# Mutating a nanobody against a muconolactone isomerase domain-containing protein

Target, from a Planctomycetota bacterium: MLFLLEVEVEHPPSGSMVKFLERVVQEWDAFQRLQDRGKILAGGKLSGRRGAAAILQVRGPEDADLLVASLPLFPHFTRISLTPLVDAEEARGNARRLLAVARRMQPDAPSESPSSQERG

Starting nanobody: QVQLVESGGGVVQPGRSLRLSCAASGSTSSIALMGWYRQAPGKQRELVASIAVKGGITNYADSVKGRFTISRDNSKNTMYLQMNSLKPEDTAVYYCYAITRRVGDGGYISATLYWGQGTQVTVSS

Folding the sequences together gives this model.
């Protein structure tokens, strides 16, 4: 299943900036490992905000939750959002089916030759 | 609006066992995941174990695999961590956490993170 993961991270505490940045590097190292394993398809840091976004490829919502809870910065997340996605090929196929239904339900549906239809 | 209370911490010798409990109260029906983080002196919090409420899928840190077991009592909203073969390196404050899940308007899934106050585990000879 595909999920859009979005996280926001708290402002680092006034303590050791070095320790916080070490954890941030560990986070991006974990991100790379998840990408290498095909669990993250794409993602990165939010420009101008404290956070990140990624496209997850996981078995289901429970698997997504476990992945997020294992991230090095998890204790510092102030917001976690998981949005399920339909992949683009499936979304395109669904739209073509809906278009075909809509064309048949027009009050004065035009006549079409089979060779003029889009594939799919 | 979930409250988490840990118990079961203490001082033990290396090689011994402890069982931690985390009791959840409040709006517990929305809990999707529970687990444990720990924080040793001078270190940042680290994952110990997690358990999904649906399906009981678990995850463990490498350092505790084979020694620690996370479980949940379906009827009591209570999660447990059985800690066997304890080592001095396991000395830390153990924090229970929970993620609640809500489906918002438009189908967005939002998650809220809750933490307990922690329980001390000390392993020393």
């Amino acid at each position: 299943m595909l999920f859009l993961l979005e996280v926001e991270v708290e402002h680092p505490p006034s303590g050791s900036m070095v320790k916080f940045l070490e954890r941030v590097v560990q986070e991006w190292d974990a991100f790379q490992r998840l990408q290498d394993r095909g669990k993250i398809l794409a993602g990165g840091k939010l420009s101008g905000r404290r956070g990140a976004a990624a496209i997850l490829q996981v078995r289901g919502p429970e698997d997504a939750d476990l992945l997020v809870a294992s991230l090095p910065l998890f204790p510092h997340f102030t917001r976690i959002s998981l949005t399920p996605l339909v992949d683009a090929e499936e979304a395109r196929g669904n739209a073509r089916r809906l278009l075909a239904v809509a064309r048949r339900m027009q009050p004065d549906a035009p006549s079409e030759s089979p060779s003029s239809q889009e594939r799919g | 609006q979930v409250q988490l209370v840990e118990s079961g911490g203490g001082v033990v010798q290396p090689g011994r066992s402890l069982r931690l409990s985390c009791a959840a109260s409040g709006s517990t029906s929305s809990i999707a995941l529970m687990g444990w983080y720990r924080q040793a002196p001078g270190k940042q919090r680290e994952l110990v174990a997690s358990i999904a409420v649906k399906g009981g899928i678990t995850n463990y840190a490498d350092s505790v695999k084979g020694r620690f077991t996370i479980s949940r009592d379906n009827s009591k909203n209570t999660m447990y961590l059985q800690m066997n073969s304890l080592k001095p390196e396991d000395t830390a404050v153990y924090y229970c956490y929970a993620i609640t899940r809500r489906v918002g308007d438009g189908g967005y899934i939002s998650a809220t993170l809750y933490w307990g106050q922690g329980t001390q585990v000390t392993v020393s000879s």

The binder's framework meets helical target residues K19, R23, A69, S70, F74 and P75. Its CDR1 and CDR2 loops cover target E62, D65 and L66, while CDR3 rests on F74 and pairs with the target strand at I80 and L82. Numbering is sequential along each chain, not by an antibody scheme.

Nothing is measured in a lab: every structure and effect is computed. Each variant is built from the template, the best design so far.

## A111K

Problem: Does A111K hurt predicted binding?

Solution: No, it helps, and becomes the template. In CDR3, lysine keeps alanine's packing and backbone hydrogen bond with target I80 and adds a salt bridge to target D65. Binder R101 loses its own bridge to D65, suggesting that position 111 is better placed for the job.

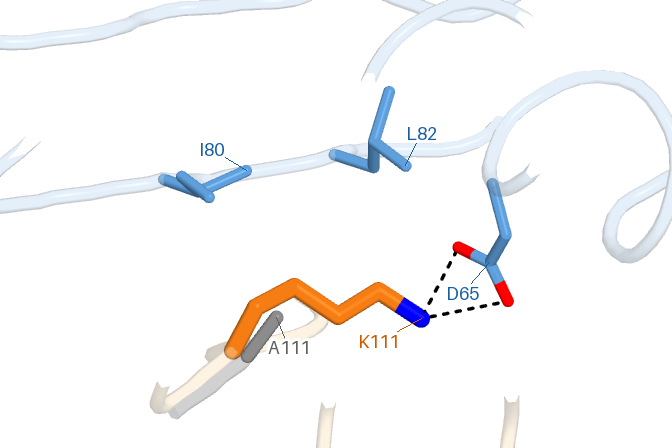
A111K with target D65, I80 and L82, showing the old side chain in gray, the new in orange and the target in blue. Throughout, dashed lines are the polar contacts of just the one model drawn; the text counts only contacts that most of the models share.

## G106D

Problem: Assess whether G106D is likely to gain or lose affinity.

Solution: Likely neither; predicted affinity holds, and the template stays. Neither glycine nor aspartate makes lasting target contact from this CDR3 position.

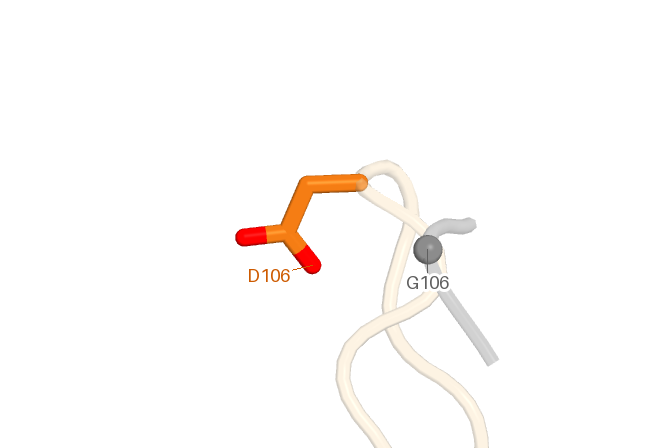
G106D, with the old binder laid onto the new pose and no target residue nearby.

## K111F

Problem: True or false: K111F would outperform the template.

Solution: False, it is predicted to bind far worse and is dropped. Phenylalanine cannot replace lysine's salt bridge to target D65, but alanine also lacks it, so the ring's bulk may matter. The pose is too uncertain to tell.

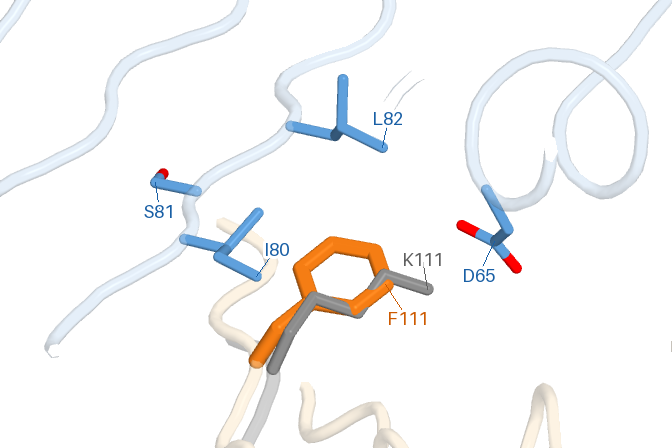
K111F with target D65, I80, S81 and L82.

## I57R and L113I

Problem: Would I57R with L113I bind any differently from the template?

Solution: Yes, more strongly in the prediction, and both are kept. CDR2 position 57 trades packing on target L66 for a salt bridge to D63, despite the like charge of target R59 nearby. CDR3 position 113 keeps target F74 and also reaches I80. Either mutation could contribute.

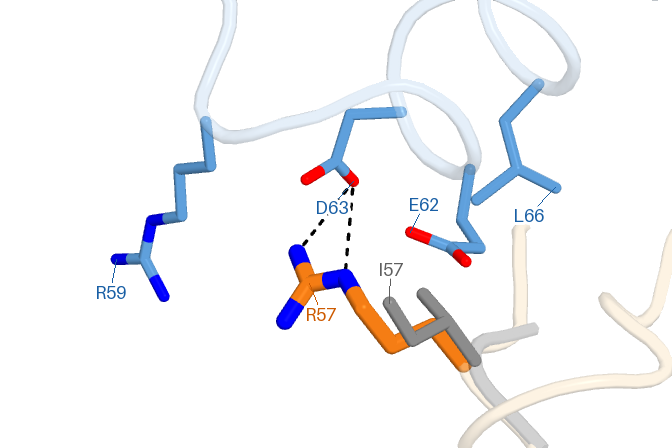
I57R with target R59, E62, D63 and L66.

## G106D on the new template

Problem: Does G106D now weaken or strengthen binding?

Solution: Neither; modelled binding is steady, so glycine stays. Position 106 still has no stable target partner, and binder Y108 gains a hydrogen bond and packing with target S81 to no evident benefit.

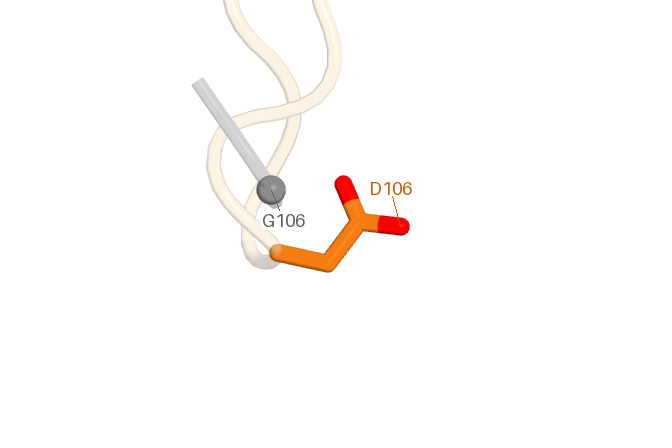
G106D, with no target residue close enough to draw.

## I51K

Problem: Does I51K hurt binding?

Solution: No, predicted binding is essentially unchanged, and the template stands. This CDR2 isoleucine only grazes target L66, so probably little is lost when lysine finds no partner. At target E62, a backbone hydrogen bond from binder G55 replaces packing by K54.

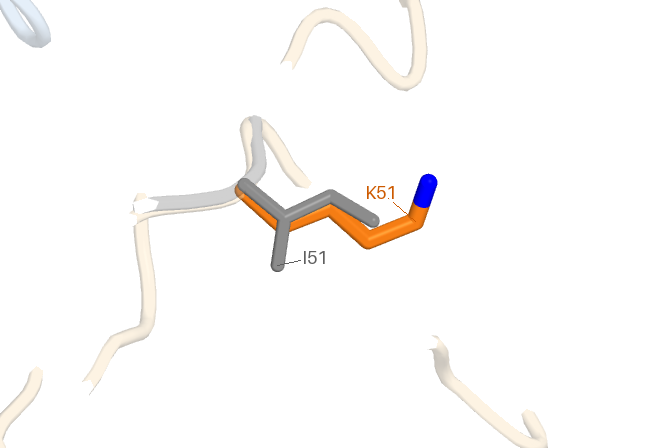
I51K, with no target residue in range.

## A52G

Problem: Is A52G likely to gain or lose affinity?

Solution: It is expected to gain affinity, and joins the template. Alanine lies against target E62, whereas glycine hardly reaches it. Binder K54 also stops packing there, but the backbones of K54, G55 and G56 now hydrogen-bond to E62. Removing the methyl group plausibly lets CDR2 close around the carboxylate.

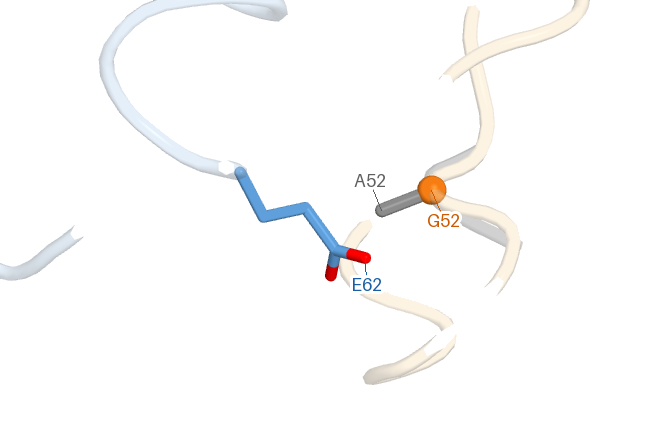
A52G with target E62.

## G52N and Y97D

Problem: True or false: G52N with Y97D would beat the template.

Solution: False, predicted binding falls far short, and neither is kept. No reliable pose emerges. Asparagine might crowd CDR2 around target E62, while aspartate puts a charge where CDR3's tyrosine covers nonpolar target A69 and F74. Their effects cannot be separated.

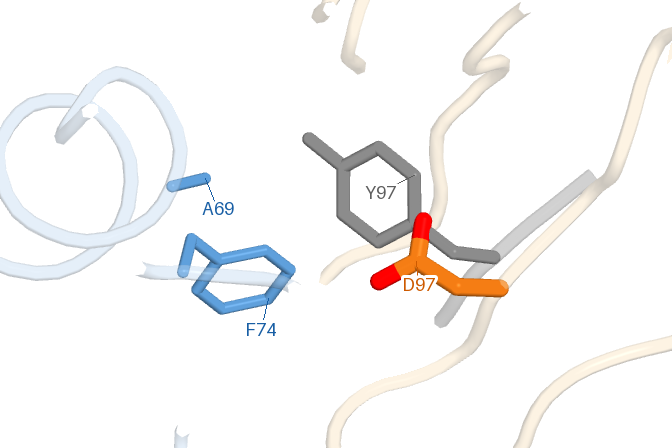
Y97D with target A69 and F74.

## I51F and I99S

Problem: Would I51F with I99S change binding?

Solution: Yes, it is predicted to be much weaker, and both are discarded. Position 51 still just brushes target L66, while serine in CDR3 loses isoleucine's packing on target F74. That hydrophobic loss is a plausible cause, though untested alone. Elsewhere, binder K111 gains packing on target D65, and binder Q44 loses packing on target K19.

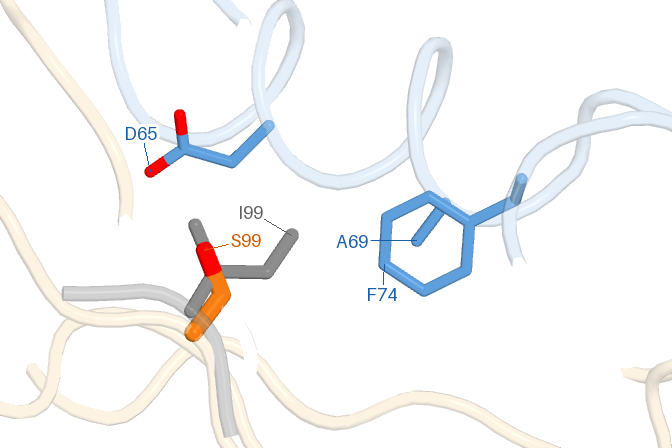
I99S with target D65, A69 and F74.

## L33E

Problem: Does L33E weaken or strengthen binding?

Solution: It greatly weakens modelled binding, so leucine stays. This CDR1 leucine rests on target D65 and L66; glutamate holds neither, perhaps because D65 repels it. The pose shifts, costing framework contacts with target K19 and S70, and new bonds to target E62, P75 and T78 do not compensate.

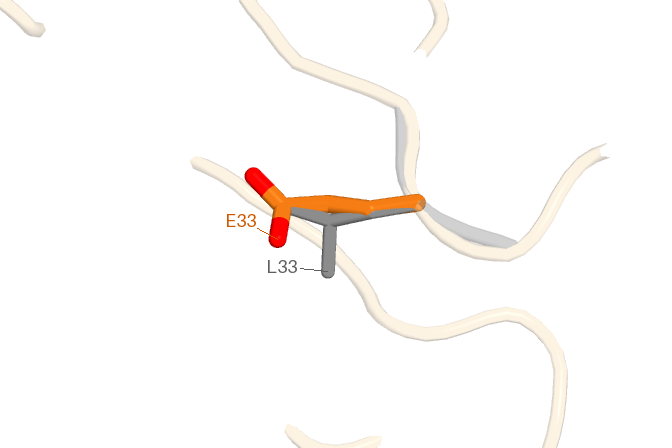
L33E, with the old binder overlaid on the new pose and no target residue nearby.

## G55R, R57Y and I99L

Problem: Do G55R, R57Y and I99L together hurt binding?

Solution: No, they are predicted to help, and all enter the template. Binder R55 keeps its backbone bond to target E62 and adds packing there. Binder Y57 gives up the salt bridge to target D63 but lies against R59, E62 and D63, possibly relieving repulsion from R59. Binder L99 keeps target F74 and adds D65.

Binder V53 also gains a backbone bond to target E62, while binder Q44 loses its hydrogen bond to target R23. No single mutation can be credited.

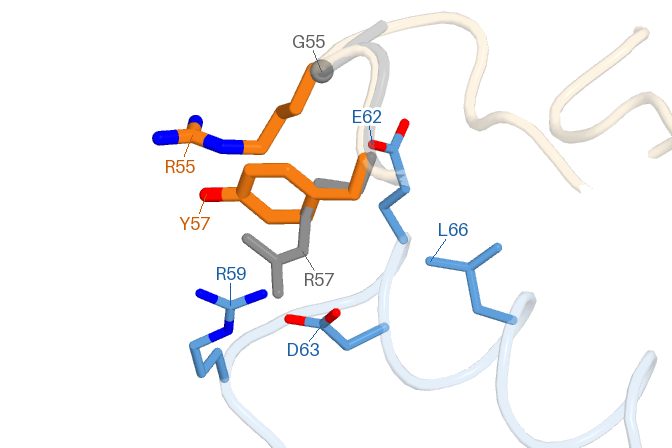
R57Y and G55R with target R59, E62, D63 and L66.

## A32Q and L33D

Problem: Assess whether A32Q with L33D is likely to gain or lose affinity.

Solution: A large loss is predicted, and the pair is dropped. Position 32 remains at the fringe of the interface. Binder D33 loses target L66 and sits against the similarly charged D65. As with L33E, an acid seems unwelcome here, although A32Q may contribute.

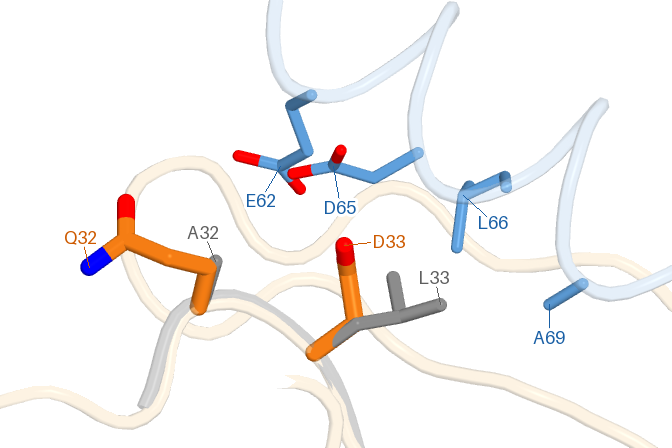
L33D and A32Q with target E62, D65, L66 and A69.

## I51Q, Y97M and L99Y

Problem: True or false: combining I51Q, Y97M and L99Y would outperform the template.

Solution: False, the variant is expected to underperform and is set aside. Position 51 still skims target L66, but binder M97 loses target A69 and binder Y99 loses target F74. Binder V53 also loses its bond to target E62, while new polar contacts form with target H76 and D65. Poorer hydrophobic coverage may explain the result, but no mutation is isolated.

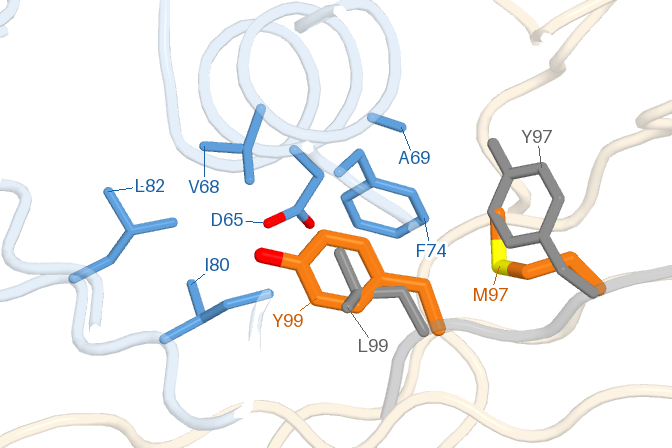
L99Y and Y97M with target D65, V68, A69, F74, I80 and L82.

## L33M

Problem: Would L33M bind any differently from the template?

Solution: Yes, more weakly in the prediction, so leucine remains. Both side chains touch target D65 and L66, so the contacts do not explain the loss. Leucine's branched shape may fit better than flexible methionine.

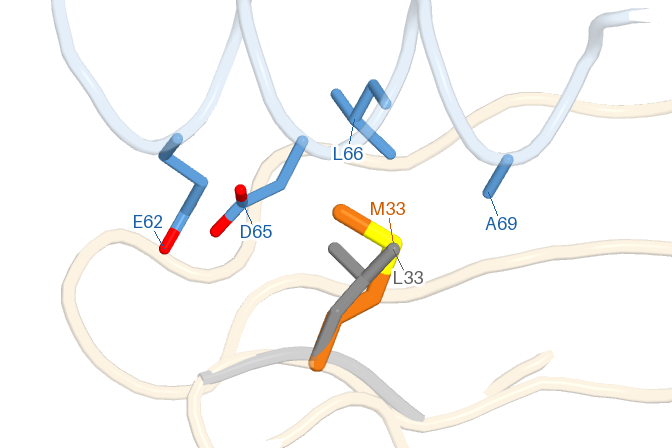
L33M with target E62, D65, L66 and A69.

## I113L

Problem: Does I113L weaken or strengthen binding?

Solution: It weakens computed binding, and isoleucine is retained. Returning to leucine preserves packing on target F74 but loses I80. This single reversal suggests that isoleucine's branching helps it span both residues.

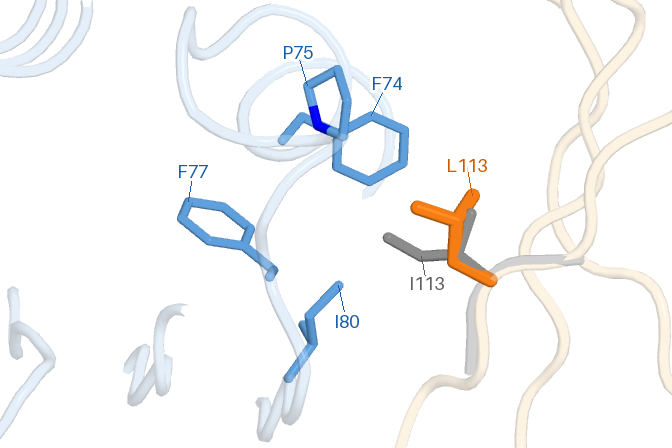
I113L with target F74, P75, F77 and I80.

## Y97I

Problem: Does Y97I hurt binding?

Solution: Yes, it hurts predicted binding, so tyrosine stays. Isoleucine keeps target F74 but loses A69, as methionine does, suggesting that the broad ring is what covers both. New contacts from other binder residues to target A69, R23 and T83 do not make up the difference.

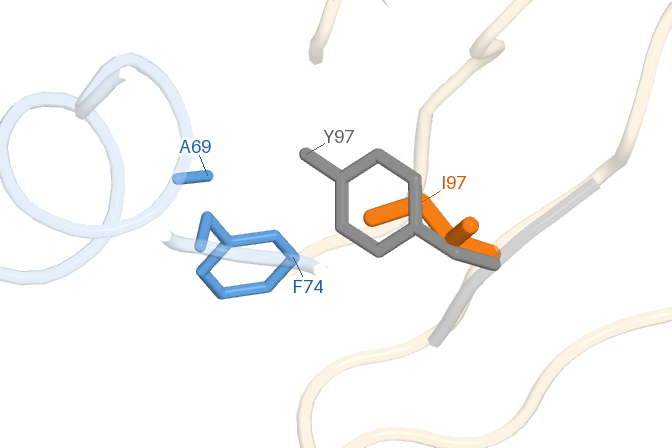
Y97I with target A69 and F74.

## What this target wants

The best design carries A52G, G55R, I57Y, I99L, A111K and L113I. It has a confidently modelled interface and is predicted to bind far better than the start.

Final nanobody: QVQLVESGGGVVQPGRSLRLSCAASGSTSSIALMGWYRQAPGKQRELVASIGVKRGYTNYADSVKGRFTISRDNSKNTMYLQMNSLKPEDTAVYYCYALTRRVGDGGYISKTIYWGQGTQVTVSS

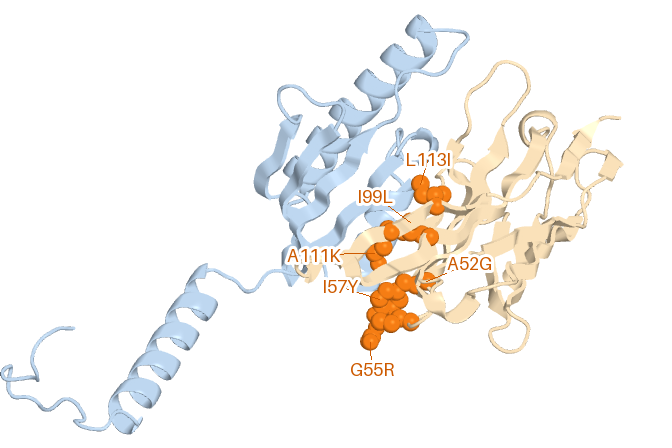
The final complex, with the target in pale blue, the binder in pale orange and side chains that differ from the start as orange spheres.

The predictions favor close hydrophobic coverage of target F74 and its neighbors, with aromatic Y97, aliphatic L99 and I113 on the binder. Framework Y37 and W115 share this patch, though neither is mutated.

On the target's acidic helix, they favor binder L33 against D65 and L66, and binder K111 bridging to D65 while the CDR3 backbone pairs with target I80 and L82. Target E62 suits backbone hydrogen bonds from CDR2, apparently helped by glycine at 52. Binder R55 and Y57 add packing there, though they are supported only as a group with L99.

The predictions disfavor acids or methionine at binder position 33, phenylalanine at 111, leucine at 113 and removal of the ring at 97. Serine and tyrosine at 99 are suspect, on evidence from combined mutations only. I51K and G106D, which lack stable target contacts, offer no predicted gain.